Side-chain substitutions in a minibinder directed at a hydrogenase maturation protease

The starting design was a 65-residue minibinder that laid two helices against a hydrogenase maturation protease from sulfur-oxidizing symbionts. All structures and binding outcomes described here were predicted by computation, and none was measured in an assay.

Target sequence: MPPILLIGYGNLARGDDALGPLLLDRIRPWIKQQGLPVDLLQEHQLQAELIMDLRERDLVIFIDASVGINSAIDFRRVEPEDNSSFTTHAVSPGTLLKTCINLYAEAPADTYVLSIRGYDFSLGEALSQQAAENLVAAIEFLKKHLNKRITETTGKPA

Starting binder sequence: QLLFSGSESEEEEKMRIIKEILQRMHAAAEKIKAEARASGDEEEARRRLRETKRMFREKIREVLQ

This is the structural model for those sequences.
Amino acid sequence: MPPILLIGYGNLARGDDALGPLLLDRIRPWIKQQGLPVDLLQEHQLQAELIMDLRERDLVIFIDASVGINSAIDFRRVEPEDNSSFTTHAVSPGTLLKTCINLYAEAPADTYVLSIRGYDFSLGEALSQQAAENLVAAIEFLKKHLNKRITETTGKPA
Amino acid sequence: QLLFSGSESEEEEKMRIIKEILQRMHAAAEKIKAEARASGDEEEARRRLRETKRMFREKIREVLQ
């Protein structure tokens, strides 16, 4: 199983909510060309059975759209959510992390959310111009982060 | 008879069942790996491990319904 997992999620039919999935589509050729040990999962929304995909990873990055940030992107560590239900059909990254910690005996992977600022979430709309610019910034950030992470872990025994 | 006292008790019960499912999946995976070491057929082992993971994912989905 690849040690790095990227999960891009959002509704492709709802304008800028497509940012997560679209980032995966844009970065996939580069990941293949570079031969990086990265697994890509595209989801409409997060579901609790994804806990099975989080096990045995060194790095997990969730990628979504957000209206709640003031910059083009935000990159933050996931905190476990103590009072969230894991039994709903849509869960947060924090709920998934909490559930994974409760179910496995080992320390969780380094887990982050990369949020990309979106503006227009109307049904049937393409990405807004502003969201498309932020998507480019997110791709460049993520390429740099992955290169740095892989360089730091290659050739250093655990 | 089923003994349910509320949503928190139901969620705790589901967590316990999911832990048991994951333990059974681990045991099945270890058996497949041991058989592959004896036979040397790594490709068949990879296929069986993928199928096993798919089956246990379905079991977890059923619990979460």

The binder's first helix ran from the target's Ser85–Thr87 loop past Leu103 and Tyr104 to Met52. Its second helix covered the target's Ala48, Glu49 and Met52 and formed a salt bridge to Asp53. A script chose the substitutions, making them each time in the best design so far.

The first design changed binder lysine 19 to threonine and methionine 25 to histidine, residues that had touched the target's Leu103 and Met52, respectively. Together they shifted predicted binding very favorably, and both were carried forward. The new side chains kept the same partners, while binder Met15 gained the target's Ser84 and Thr87, and binder His26 reached Tyr104. The helix may have seated better, but neither substitution could be credited alone.

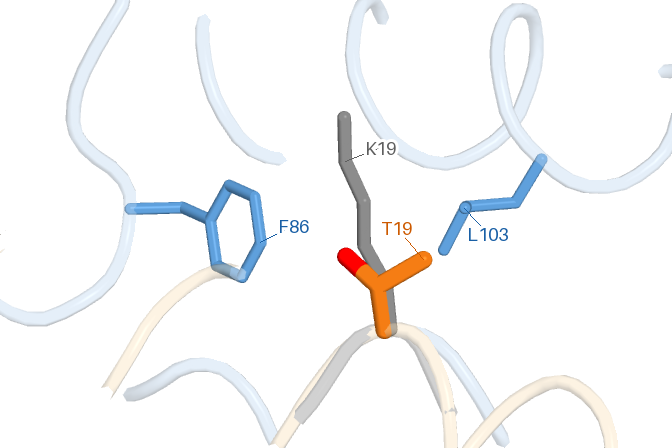
Lysine 19 to threonine near target Phe86 and Leu103, with the old binder laid onto the new pose, the old side chain gray, the new one orange and target residues blue. In every panel, a dashed line is a polar contact in that particular model; the text counts only contacts that most of the models share.

Binder arginine 61, which lay against the target's Glu49 in a salt bridge, was changed to lysine. The predicted outcome was essentially unchanged affinity, and arginine stayed. Lysine kept the bridge and added a hydrogen bond to the target's Gln47, suggesting that either positive side chain could serve.

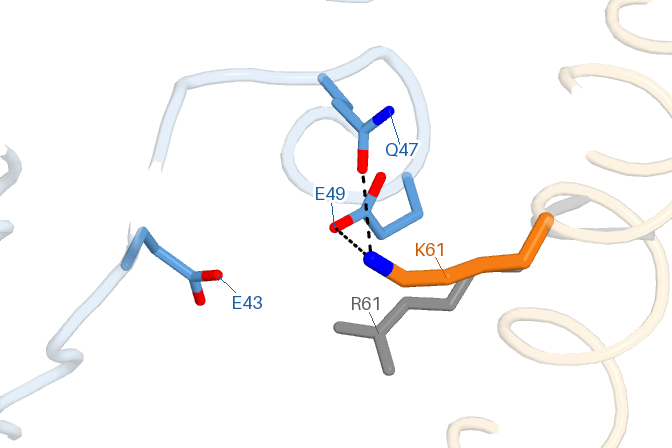
Arginine 61 to lysine, with target Glu43, Gln47 and Glu49.

Binder histidine 25, resting on the target's Met52, was changed to valine. The modelled binder held the target far less firmly, and the substitution was dropped. Valine still touched Met52, so the contacts did not explain the loss, although a short, branched side chain may have covered it less well and suited the helix poorly.

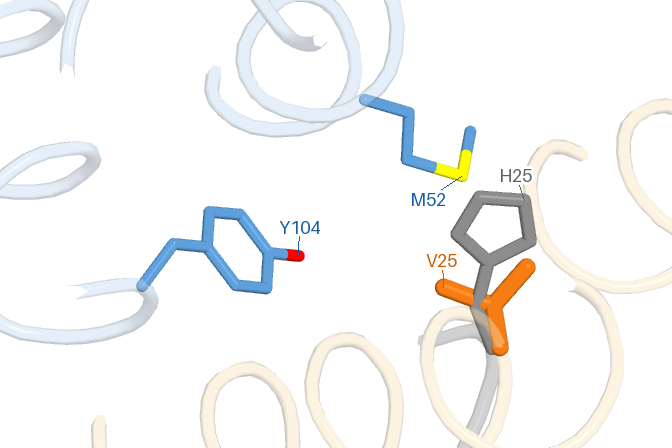
Histidine 25 to valine, with target Met52 and Tyr104.

Binder leucine 22, nestled among the target's Ile51, Met52 and Leu103, was changed to methionine. Against the best design so far, this sharply lowered predicted affinity, and leucine was retained. No reliable bound arrangement emerged. Since methionine is also nonpolar, this patch probably required leucine's shape as well as its hydrophobicity.

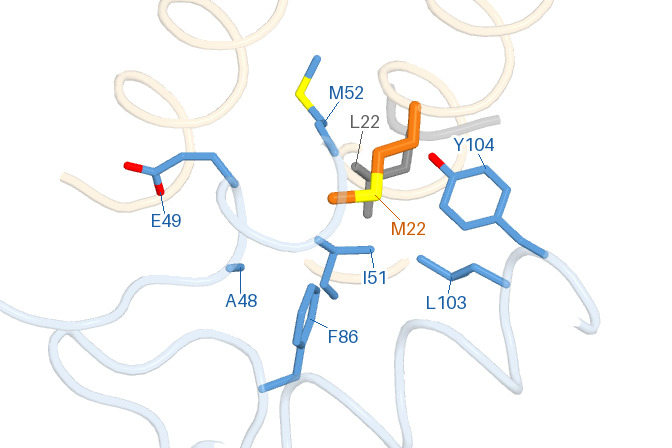
Leucine 22 to methionine, with target residues including Ile51, Met52 and Leu103.

Binder isoleucine 18, in contact with the target's Phe86, was changed to asparagine. This variant was expected to bind much less avidly than the best design so far and was discarded. Its placement on the target became uncertain, plausibly because a small polar amide made a poor cover for the aromatic ring.

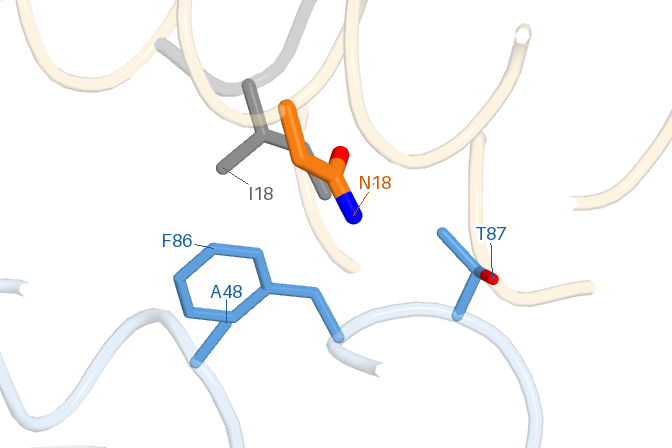
Isoleucine 18 to asparagine, with target Ala48, Phe86 and Thr87.

In the second helix, binder isoleucine 60 lay against the target's Glu49 and Met52 and was changed to asparagine. Predicted binding shifted very unfavorably, so isoleucine remained. The complex could not be modelled with confidence. The amide presumably removed nonpolar packing and was costly to shield from water.

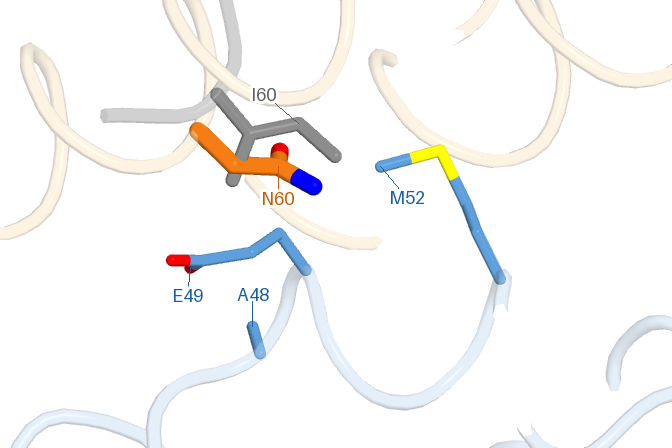
Isoleucine 60 to asparagine, with target Ala48, Glu49 and Met52.

Binder threonine 19, which touched the target's Leu103, was changed to asparagine. The prediction was a large loss of affinity, and threonine was kept. Asn19 made no lasting contact, and the binder moved, engaging the target's Thr88 while binder Ile18 left Phe86. Threonine and the original lysine both offered nonpolar carbon to Leu103, which asparagine probably could not match.

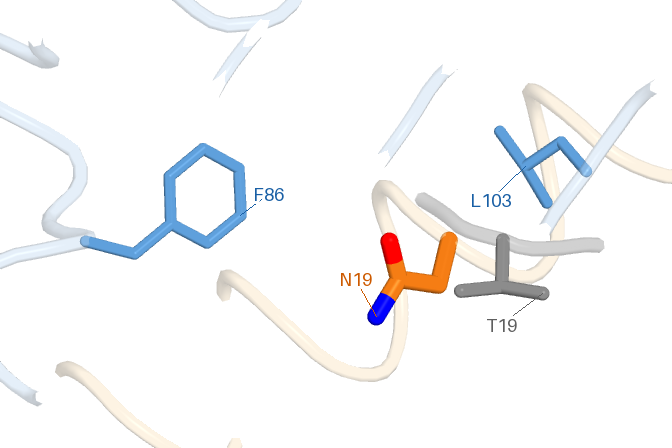
Threonine 19 to asparagine, with target Phe86 and Leu103.

Binder histidine 26, which touched the target's Arg55 and Tyr104 and hydrogen-bonded to the former, was changed to methionine. The binder was predicted to hold the target more firmly, and this became the best design so far. Met26 kept both neighbors without the hydrogen bond. A flexible nonpolar chain may have fitted the tyrosine ring and arginine's aliphatic stem well enough to outweigh that loss.

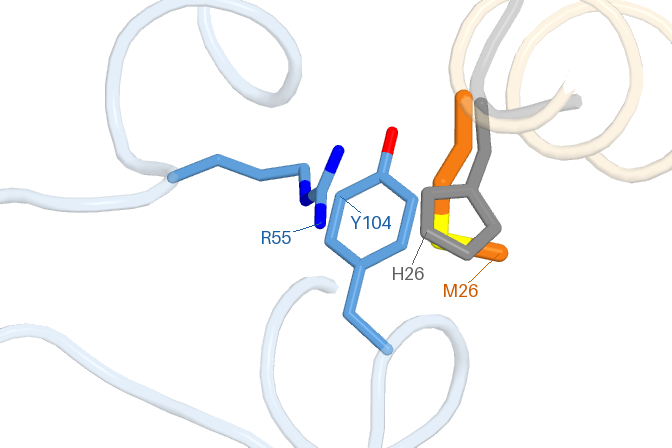
Histidine 26 to methionine, with target Arg55 and Tyr104.

Binder glutamate 30, paired with the target's Arg55 but also near the like-charged Glu56, was changed to aspartate. Computed affinity stayed near baseline, and the substitution was not adopted. Aspartate preserved both the attraction and the repulsion, so chain length apparently mattered little.

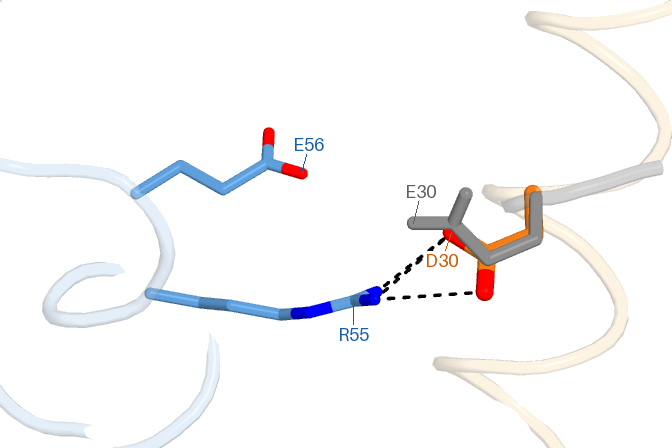
Glutamate 30 to aspartate, with target Arg55 and Glu56.

Binder phenylalanine 56, which only grazed the target's Met52, was changed to tyrosine. The variant was predicted to bind less avidly and was set aside. Tyrosine grazed Met52 likewise, but the distant binder Glu11 lost its hydrogen bond and packing with the target's Ser85. The added hydroxyl may have disturbed how the helices sat, though the local contacts offered no explanation.

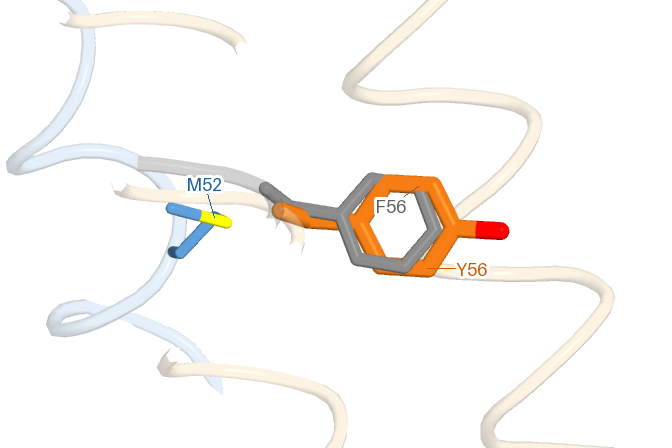
Phenylalanine 56 to tyrosine, with target Met52.

One design combined binder leucine 22 to aspartate with arginine 61 to phenylalanine. The leucine had contacted the target's Ile51, Met52 and Leu103, and the arginine had bridged to Glu49. The pair shifted predicted binding very unfavorably, and neither was kept. No dependable complex was obtained. Burying a charge in a nonpolar patch and removing a salt bridge could each have contributed, but their effects could not be separated.

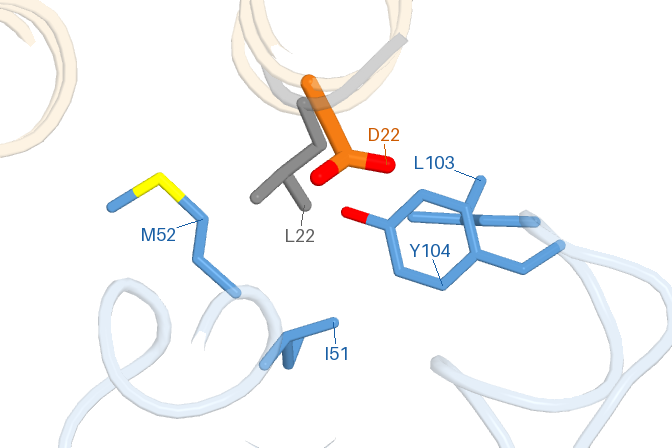
Leucine 22 to aspartate, with the variant laid onto the earlier design's pose beside target Ile51, Met52, Leu103 and Tyr104.

Binder methionine 15, spread along the target's loop from Ser84 to Thr87, was changed to glutamate. The predicted outcome was a gain of affinity, making this the best design so far. Glu15 touched only Phe86, and binder Glu11 stopped packing against Ser85, but binder Leu22 gained a backbone hydrogen bond to Tyr104. Relaxing the contact with the loop may have let the helix settle better farther along.

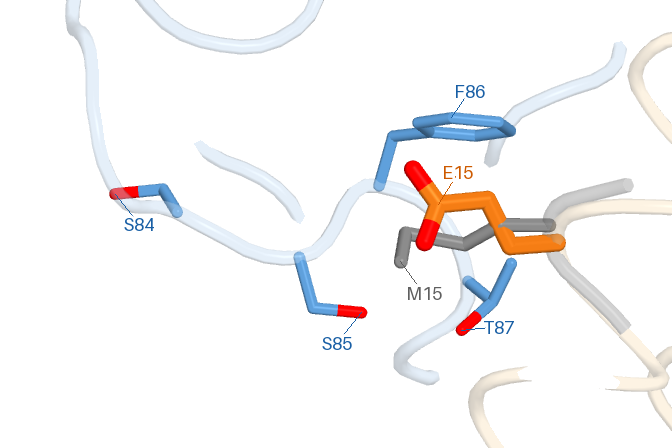
Methionine 15 to glutamate, with target Ser84, Ser85, Phe86 and Thr87.

The binder's own glutamate 43, which had no persistent contact with the target, was changed to alanine. The modelled binder held the target about as firmly, and glutamate was left in place. Alanine made no steady contact either, consistent with a position outside the interface.

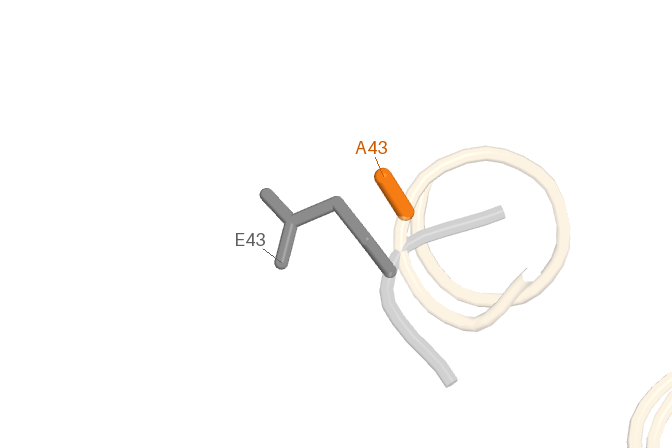
Binder glutamate 43 to alanine, with no target residue near enough to be drawn.

Binder arginine 61, by now bridging to both Glu43 and Glu49 of the target, was again changed to lysine. Predicted affinity remained about level with the best design so far, and arginine stayed. Lysine lay against Glu49 without either salt bridge, suggesting that a nearby positive charge mattered more than exact pairing.

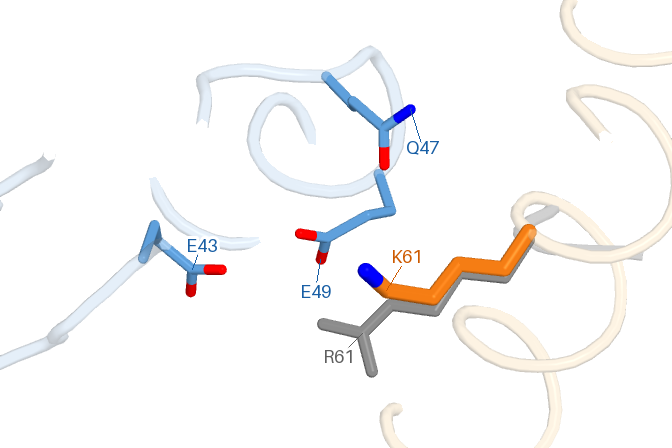
Arginine 61 to lysine, with target Glu43, Gln47 and Glu49.

Binder glutamate 15, resting against the target's Phe86, was changed to isoleucine. The variant was expected to bind far less avidly and was not kept. Isoleucine still touched Phe86, but in the second helix Phe56 lost the target's Met52 and Ile60 lost Ala48, while binder Arg57 gained Met52. Unlike flexible methionine or glutamate, a side chain branched near the backbone may have pushed the binder out of position.

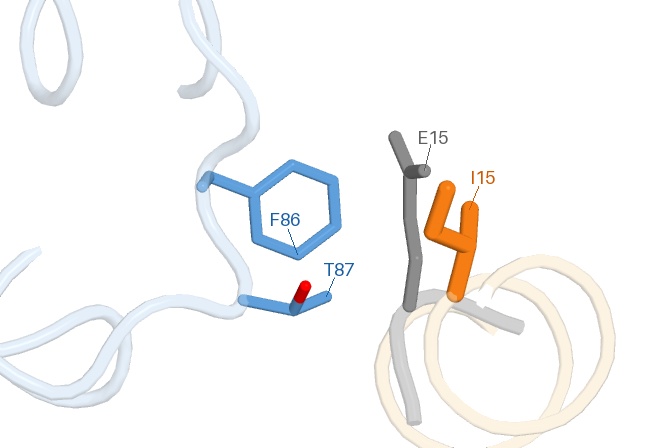
Glutamate 15 to isoleucine, with target Phe86 and Thr87.

Binder arginine 61, with its salt bridges to the target's Glu43 and Glu49, was changed to glutamine. Predicted binding shifted unfavorably, and arginine was retained. Glutamine hydrogen-bonded to Glu49, and binder Leu22 lost its backbone bond to Tyr104. Because lysine had been tolerated, the missing positive charge was the likely cause.

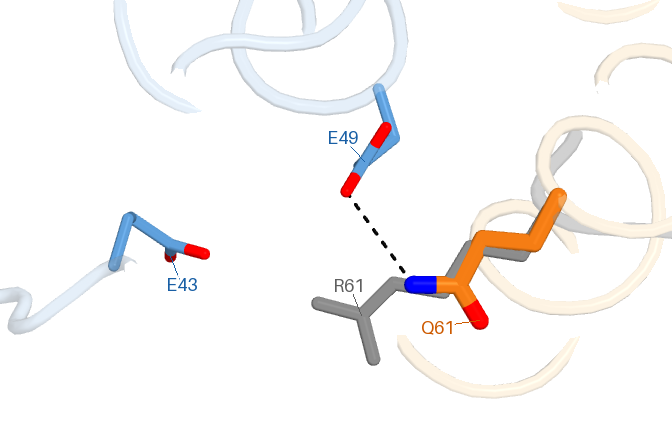
Arginine 61 to glutamine, with target Glu43 and Glu49.

The best design overall carried four substitutions: methionine 15 to glutamate, lysine 19 to threonine, methionine 25 to histidine and histidine 26 to methionine. It was predicted to bind far better than the starting design, through a confidently modelled interface.

Final binder sequence: QLLFSGSESEEEEKERIITEILQRHMAAAEKIKAEARASGDEEEARRRLRETKRMFREKIREVLQ

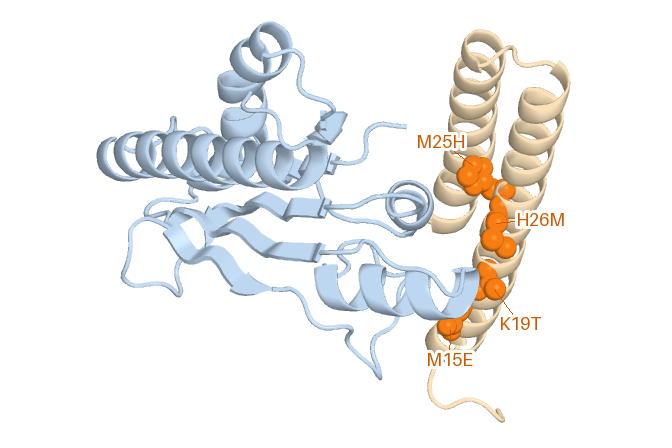
The whole final complex, with the target pale blue, the binder pale orange and the side chains that differ from the start as orange spheres.

The predictions favored a closely fitted nonpolar center, with binder Ile18 on the target's Phe86, Leu22 among Ile51, Met52 and Leu103, and Ile60 over Ala48, Glu49 and Met52. Around it they favored binder Thr19 against Leu103, His25 and Phe56 against Met52, Met26 between Arg55 and Tyr104, and a flexible, polar Glu15 beside Phe86. At the margins, they preferred a positive charge at binder position 61, facing the target's Glu43 and Glu49, and accepted either acidic residue at position 30. They argued against asparagine at binder positions 18, 19 and 60, methionine at 22, isoleucine at 15, valine at 25, tyrosine at 56 and neutral glutamine at 61.